# Fitting a nanobody to a histidine phosphatase

How can one binder cover a surface where oily side chains lie beside charges of both signs? Burying the former tends to help, while burying a charge without a partner is costly. This is the problem posed by a site on a histidine phosphatase family protein from Nocardiopsis.

Target sequence: MPALRDVYLARQGEADPRTGALTPAGRRQADLLGARLERVRPDLLWHGLAPRTEQTSALVGARLGGVALRAAPEAGDHVPSAPTRDALPPVHAQGILDFVERVPAEERAAVRARRARELFTGPARGDRPRREVVIAHAFLVAPPVAHAWDAPTWRWVSTPVADTALTVIRYRPDAAAAVLVLNDTSHLPLDLHWTGFPPDLYP

Starting nanobody: QVQLVESGGGLVQPRGSLRLSCAASGFISGVMYDSWYRQAPGKEREMVSTIEVLMQFRNYSDSVKGRFTISRDNAKNTVYLHMNSLKPEDTAVYYCNAQGKYRNPWGQGTQVTVSS

The predicted pose of the binder on its target:
């Protein structure tokens, strides 16, 4: 019988797009995320293969004393869905479709999104409650939220996620998923909340 | 790895127009904003305009509202800054930037000079 599973989804810390590695701010974000997760005592920490997710996971794991770390290609960056024009708001449709068409084929393949959903959503596979952390990319965080709310699949487009922001979804057998926390940056000082966004657009 | 190439600067008379282009090579996964910044001699770099990549929401500094327009062609991975009603105060090196303050692949910049 599957058990309750809390999935703690986090975007990686701020990274330098030229090198792919965490910035000093990104390293501080990762350390503070680890401090926030100490009270959770997670059973497992998943991370993607990109240097920015690996480095974030290493810093978080250093705070968690012996937590198992598991690299997963399924936590890699990808486009969650390729919407049809008719599914999109008309004013935005062409821009979104043009963006998706430029994404490398392996990063927009439906099988990639399906495997991520299979691993990172749903109740625990065993009979013991689980708390699992996933250190990944913004596009991996948004689909589980949309799915939990029965929102249209294209909504990943409109779901920005801050660096190291925490989202927590509780899964129970035979029950709707519950979004307990969404895009929370309370572990960060104010100047680290929305790195990667233009300062004038900070919420 | 991403490289940004600005073009379109030059010398123009007051009230003239220019169009700046910034072409990105490579793919930036997770890049959600492109911005134009400018830096006049002896001044700090300041934001001019931003555009959100997917839904193309646009923002402008007060000094350029109504005169400048930002746009993005996602098929070409290129952002433009259409500058109208240029003033001598707009003289600066203009830079495109992906990802805002902390993710800064800055281009080489393109000089815009508005004669007085």
């Amino acid at each position: 019988m599957p058990a309750l599973r809390d999935v703690y989804l986090a975007r990686q810390g701020e990274a330098d797009p030229r090198t792919g590695a965490l910035t000093p701010a990104g390293r501080r974000q990762a350390d503070l995320l680890g401090a926030r997760l100490e009270r959770v005592r997670p059973d497992l920490l998943w991370h993607g293969l990109a240097p920015r997710t690996e480095q974030t996971s290493a810093l978080v794991g250093a705070r968690l004393g012996g937590v198992a770390l598991r690299a997963a290609p399924e936590a890699g960056d990808h486009v969650p869905s390729a919407p049809t024009r008719d599914a999109l708001p008309p004013v935005h449709a062409q821009g979104i479709l043009d963006f998706v068409e430029r994404v490398p084929a392996e990063e927009r393949a439906a099988v990639r999104a399906r495997r991520a959903r299979e691993l990172f959503t749903g109740p625990a596979r065993g009979d013991r409650p689980r708390r699992e952390v996933v250190i990944a990319h913004a596009f991996l965080v948004a689909p589980p939220v949309a799915h939990a709310w029965d929102a249209p699949t294209w909504r990943w487009v409109s779901t920005p996620v801050a660096d190291t922001a925490l989202t927590v979804i509780r899964y129970r057998p035979d029950a709707a998923a519950a979004v307990l926390v969404l895009n929370d940056t309370s572990h960060l000082p104010l100047d680290l909340h929305w790195t990667g966004f233009p300062p004038d657009l900070y919420p | 790895q991403v490289q940004l190439v600005e073009s379109g600067g030059g010398l123009v008379q007051p009230r003239g127009s220019l169009r700046l282009s910034c072409a990105a090579s490579g793919f930036i996964s997770g890049v959600m904003y492109d911005s134009w910044y400018r830096q006049a001699p002896g001044k700090e770099r300041e934001m001019v305009s931003t555009i959100e990549v997917l839904m193309q929401f646009r923002n402008y500094s007060d000094s350029v509202k109504g005169r400048f327009t930002i746009s993005r062609d996602n098929a070409k991975n290129t952002v433009y800054l259409h500058m109208n009603s240029l003033k001598p105060e707009d003289t600066a090196v203009y830079y495109c930037n992906a990802q805002g303050k902390y993710r800064n692949p800055w281009g080489q910049g393109t000089q815009v000079t508005v004669s007085s």

All structures here are predicted, and every binding outcome is computed from them, not measured. Numbering is sequential along each chain, with no antibody scheme. Each step makes swaps in the parent sequence, the best binder so far.

## CDR2 and the hydrophobic patch

Step 1. Binder Leu54 rests on target Phe99, Phe139 and Val157, and binder Val53 on target Phe99. What follows from Thr50 to Leu, Val53 to Thr, Leu54 to Asp and Tyr102 to Trp?

Result: Predicted affinity falls sharply, and no reliable pose emerges. Placing aspartate's charge on an oily patch is a plausible cause, though no swap is isolated.

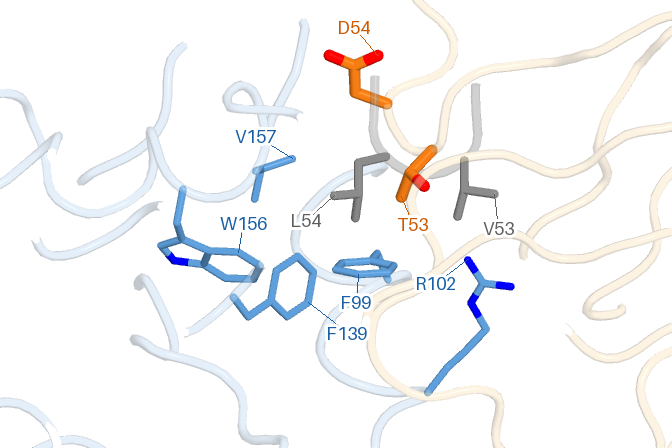
Leu54 to Asp and Val53 to Thr near target Phe99, Phe139 and Val157, with old side chains gray, new ones orange and target residues blue. Each close-up shows one of several predicted models, with close polar atoms joined by dashes; a bond that most other predictions lack is treated as absent in the text.

Step 2. Binder Phe57 lies against target His92, and binder Arg103 hydrogen-bonds to target Ala15's backbone. What about Phe57 to Leu and Arg103 to Lys, with Leu54 to Met in the oily patch?

Result: The modelled interaction gets stronger, and this becomes the parent sequence. The pose shifts and positions 57 and 103 loosen, but Met54 reaches target Trp156 and Ile96, bonding backbone to backbone with the latter. Flexible methionine may fit this patch better.

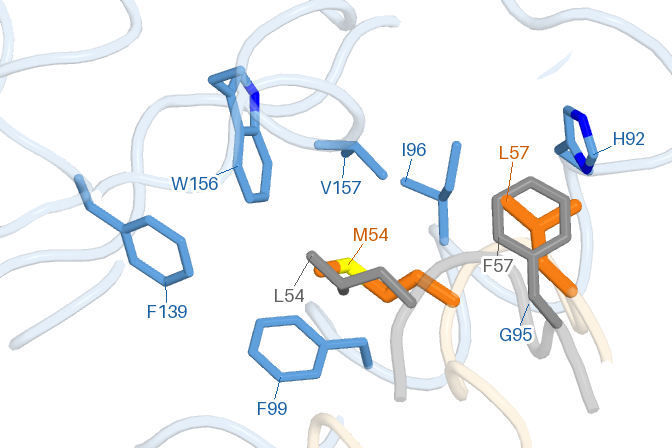
Leu54 to Met and Phe57 to Leu near target His92, Ile96 and Trp156.

## Around the target's Phe99 helix

Step 3. Binder Ser29 touches target Arg102, and binder Tyr102 now hydrogen-bonds to target Glu107. How do Ser29 to Pro, Val31 to Leu, Ser35 to Tyr and Tyr102 to Phe fare?

Result: The calculation strongly disfavors them and cannot place the binder reliably. The missing hydroxyl or crowding at position 35 could contribute.

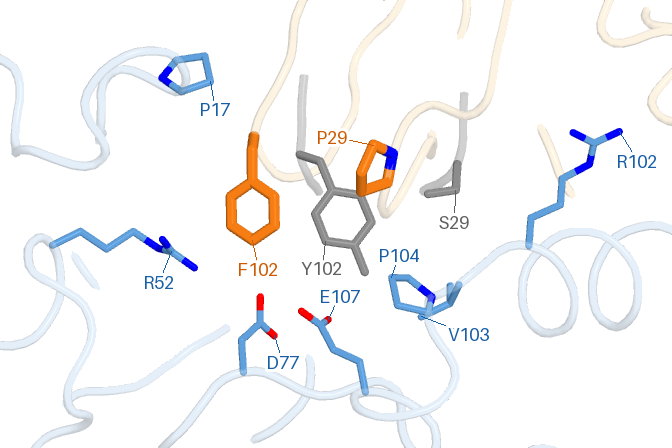
Tyr102 to Phe and Ser29 to Pro, laid onto the earlier pose, near target Arg102 and Glu107.

Step 4. Binder Ile28, Val31 and Val53 only graze the helix. What happens with Ile28 to Val, Val31 to His, Val53 to Thr and Tyr102 to Asn?

Result: Predicted affinity falls. Asn102 lacks the bond to target Glu107, and in a shifted pose binder Met32 leaves target Phe99 and Phe139. Either loss may matter.

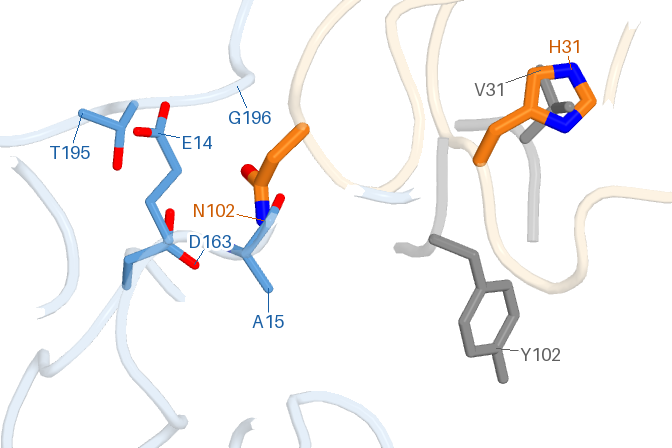
Tyr102 to Asn and Val31 to His, with the old binder laid onto the new pose, near target Glu14 and Gly196.

Step 5. Binder Asn59 hydrogen-bonds to target Asp200's backbone, and binder Gln99 touches target Pro198. What do Ser29 to Pro, Asn59 to Ser and Gln99 to Leu do?

Result: Predicted affinity is about level, and the parent sequence stays. Leu99 adds contact with target Phe197, perhaps offsetting losses at positions 29 and 59. Pro29 alone therefore seems unlikely to explain step 3.

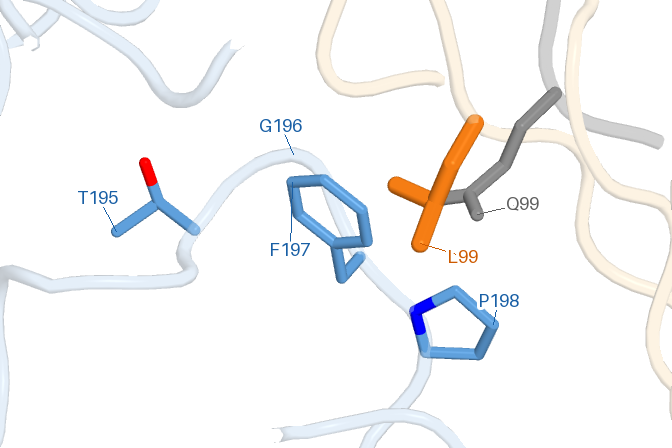
Gln99 to Leu near target Phe197 and Pro198.

Step 6. Binder Met54 nestles among target Ile96, Phe99, Trp156 and Val157. What comes of Ile28 to Glu, Met54 to Val and Asn59 to Ile?

Result: The modelled interaction gets much weaker. Val54 keeps the backbone bond but misses target Trp156, while Ile59 loses the bond to target Asp200. Valine's shorter reach may be partly responsible.

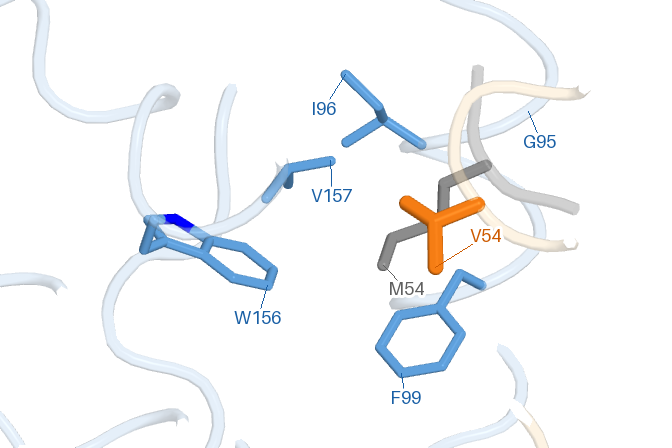
Met54 to Val near target Ile96, Phe99 and Trp156.

Step 7. Binder Tyr33 covers target Phe197, Pro198 and Leu201. How does the design respond to Tyr33 to Phe, Met54 to Leu and Gln99 to Gly?

Result: It is far less likely to bind, by the model. Phe33 keeps its partners, so suspicion falls on Leu54, which loses target Ile96 and Trp156, and Gly99, which loses target Pro198.

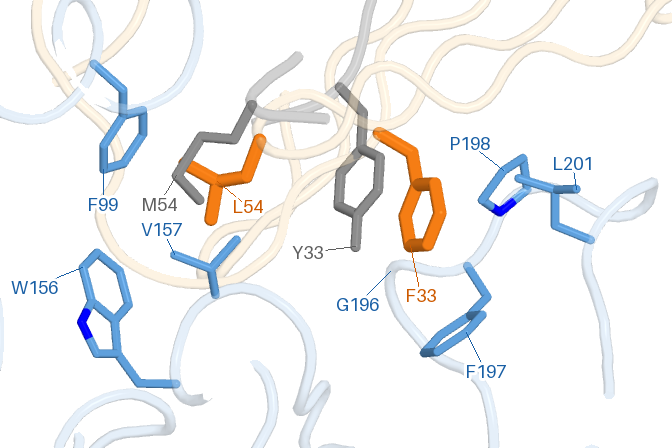
Met54 to Leu and Tyr33 to Phe near target Trp156, Phe197 and Pro198.

## The charged cluster and the Phe197 loop

Step 8. Binder Lys101 forms salt bridges with target Asp77 and Glu107, while binder Gly30 and Asn104 make only glancing contact. What follows from Ser29 to Glu, Gly30 to Lys, Lys101 to Val and Asn104 to Leu?

Result: Predicted affinity rises, and all four swaps enter the parent sequence. Lys30 takes over both salt bridges and lies along target Phe99, Val103 and Phe139. Glu29 pairs with target Arg52, which Val101 also touches, and Leu104 meets target Pro17. Supplying the charge from CDR1 may free CDR3 for other contacts.

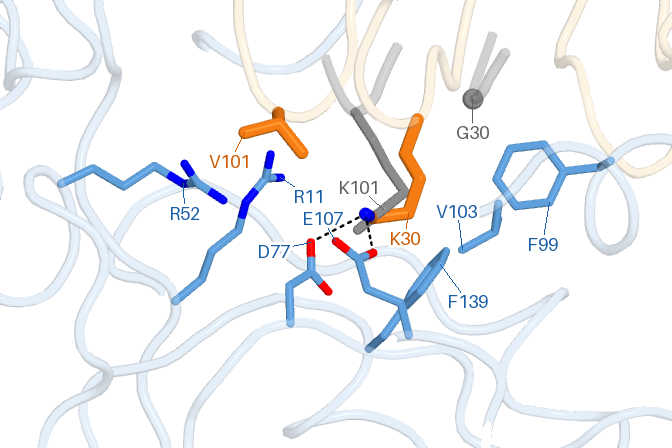
Lys101 to Val and Gly30 to Lys near target Arg52, Asp77 and Glu107.

Step 9. Binder Tyr102 now lies on the target's Ala15 loop and hydrogen-bonds to target Arg52, while binder Met55 touches target His92 and Ile96. What about Lys30 to Arg, Met55 to Phe, Tyr102 to Phe and Leu104 to Glu?

Result: The modelled interaction gets weaker, and the pose moves. Arg30 retains the salt bridges without the packing, Phe55 loses target Ile96, and positions 102 and 104 largely disengage. Keeping the charge pairs is apparently not enough.

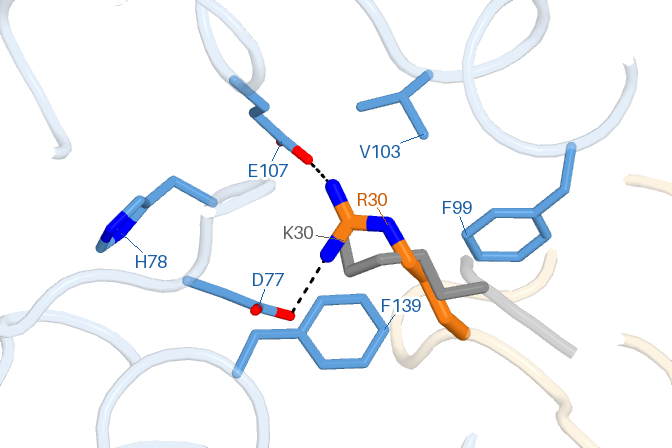
Lys30 to Arg near target Asp77, Phe99 and Glu107.

Step 10. Binder Tyr33, Thr50, Asn59 and Gln99 line the target loop around Phe197 and Leu201. How do Tyr33 to Leu, Thr50 to Val, Asn59 to Leu and Gln99 to Asp fare?

Result: Predicted affinity falls steeply. Val50 and Leu59 preserve their contacts. The likelier causes are Leu33, which loses target Pro198 and Leu201, and the shorter Asp99, which loses packing and a hydrogen bond to target Phe197's backbone.

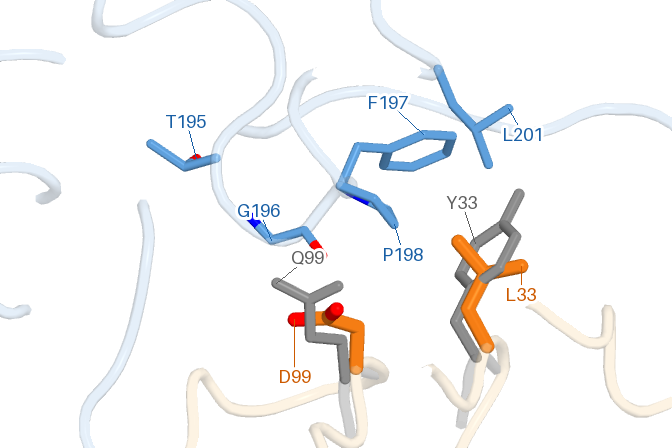
Tyr33 to Leu and Gln99 to Asp near target Phe197, Pro198 and Leu201.

Step 11. Binder Glu29 and Lys30 hold salt bridges, whereas binder Phe27 and Leu57 touch little. What happens with Phe27 to His, Glu29 to Tyr, Lys30 to Leu and Leu57 to Met?

Result: The modelled interaction is essentially unchanged, so the parent sequence stands. Leu30 disengages, but Tyr29 covers lysine's former surface and hydrogen-bonds to target Glu107, probably compensating.

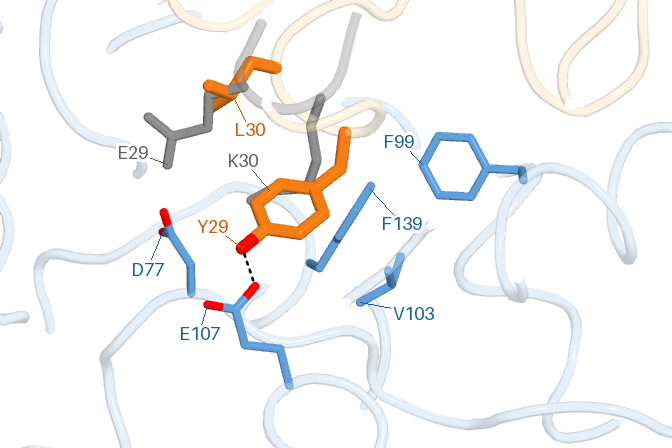
Glu29 to Tyr and Lys30 to Leu, with the old binder laid onto the new pose, near target Asp77, Phe99 and Glu107.

## The Ala15 loop and the wider interface

Step 12. Binder Met32 contacts target Phe99 and Phe139, and binder Val101 contacts target Arg52. What do Met32 to Glu, Gln99 to Glu, Val101 to Tyr and Tyr102 to Lys do?

Result: They are heavily disfavored by the calculation. Glu32 gains a salt bridge to target Arg11, but the new CDR3 side chains merely brush the surface. Lost packing probably outweighs the new pair.

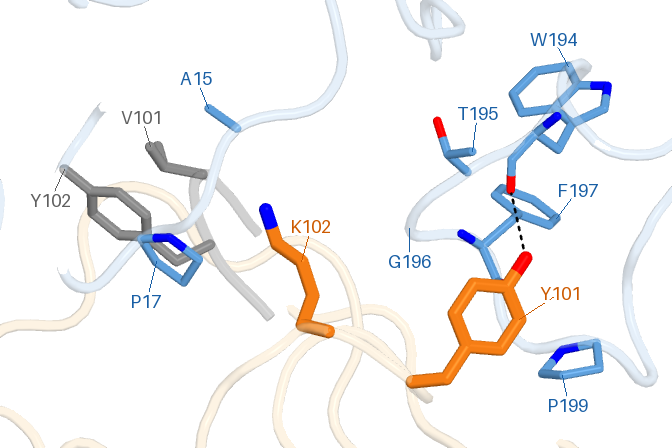
Tyr102 to Lys and Val101 to Tyr, with the old binder laid onto the new pose, near target Ala15, Pro17 and Phe197.

Step 13. Binder Tyr33 and Tyr102 each cover a target loop, which binder Ser35 and Lys103 respectively skim. What comes of Tyr33 to Lys, Ser35 to Phe, Tyr102 to Phe and Lys103 to Ile?

Result: Binding becomes much less likely, by the model. Lys33 nearly lets go, and Phe102 keeps its packing but cannot hydrogen-bond to target Arg52. New contacts from Phe35 and Ile103 apparently fail to repay these losses.

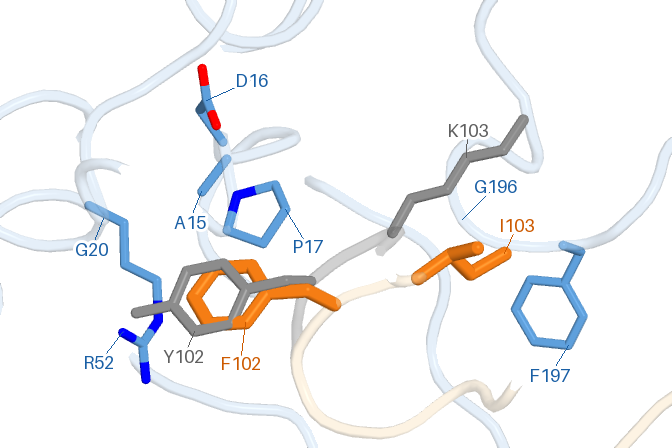
Tyr102 to Phe and Lys103 to Ile near target Pro17, Arg52 and Gly196.

Step 14. Binder Lys30, Met32 and Val53 surround target Phe99. What follows from Lys30 to Ala, Met32 to Ile, Val53 to Tyr and Met55 to Thr?

Result: Predicted affinity falls sharply, with no dependable pose to explain why. Removing lysine's charge while reshaping the oily contacts may be too disruptive.

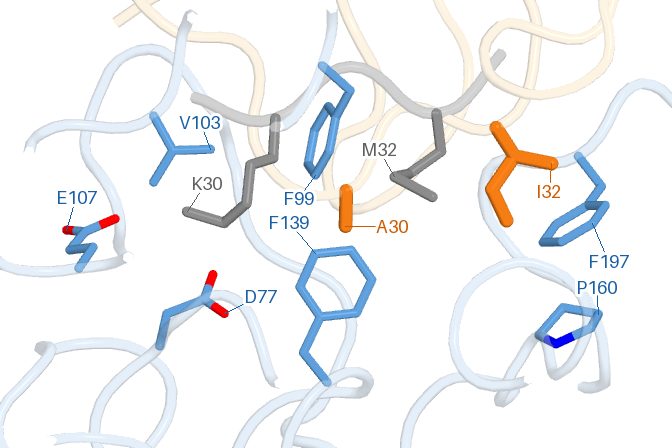
Lys30 to Ala and Met32 to Ile near target Asp77, Phe99 and Phe139.

Step 15. Binder Thr50 touches target Pro198 and Leu201, and binder Glu29 and Tyr102 both engage target Arg52. What about Glu29 to Gln, Thr50 to Gly, Asn59 to Leu and Tyr102 to Asp?

Result: The modelled interaction gets far weaker. Both links to target Arg52 vanish, Gly50 loses contact, and Asp102 covers less of its loop. These losses seem to outweigh new hydrogen bonds to target Asp200.

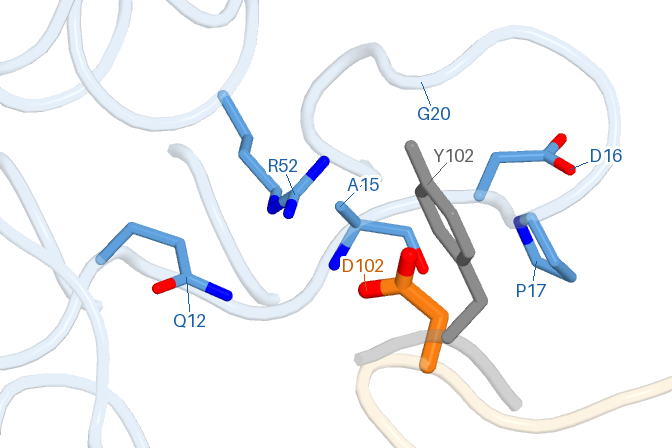
Tyr102 to Asp near target Ala15, Pro17 and Arg52.

## The whole interface

The best design comes from step 8, adding Glu29, Lys30, Val101 and Leu104 to the Met54, Leu57 and Lys103 of step 2.

Final sequence: QVQLVESGGGLVQPRGSLRLSCAASGFIEKVMYDSWYRQAPGKEREMVSTIEVMMQLRNYSDSVKGRFTISRDNAKNTVYLHMNSLKPEDTAVYYCNAQGVYKLPWGQGTQVTVSS

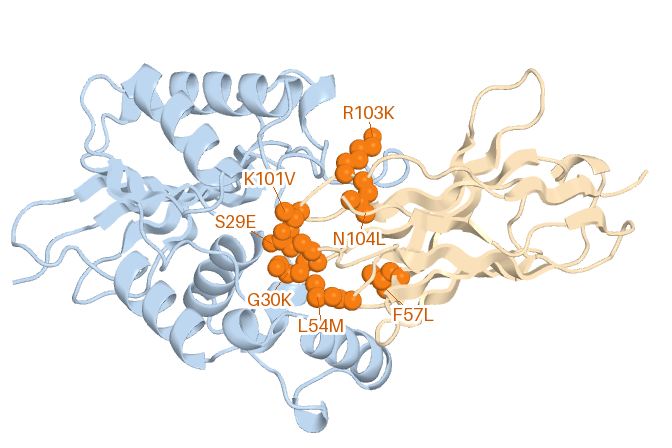
The final complex, with the target pale blue, the binder pale orange and side chains that differ from the start as orange spheres.

Because swaps always come in groups, preferences at single positions are inferences. The predictions favor long, flexible, nonpolar side chains at binder positions 32, 54 and 55, around target Ile96, Phe99, Phe139 and Trp156. Beside target Asp77 and Glu107, they favor a residue that combines packing with a polar bond: binder Lys30, or comparably Tyr29.

On the target's Phe197 loop, they favor an aromatic ring at binder position 33 and the reach of glutamine or leucine at 99. Binder Tyr102 suits the target's Ala15 loop and joins Glu29 in engaging target Arg52. The calculations disfavor designs that shorten these side chains or put charges in place of their hydrophobic contacts, even when a new polar bond appears.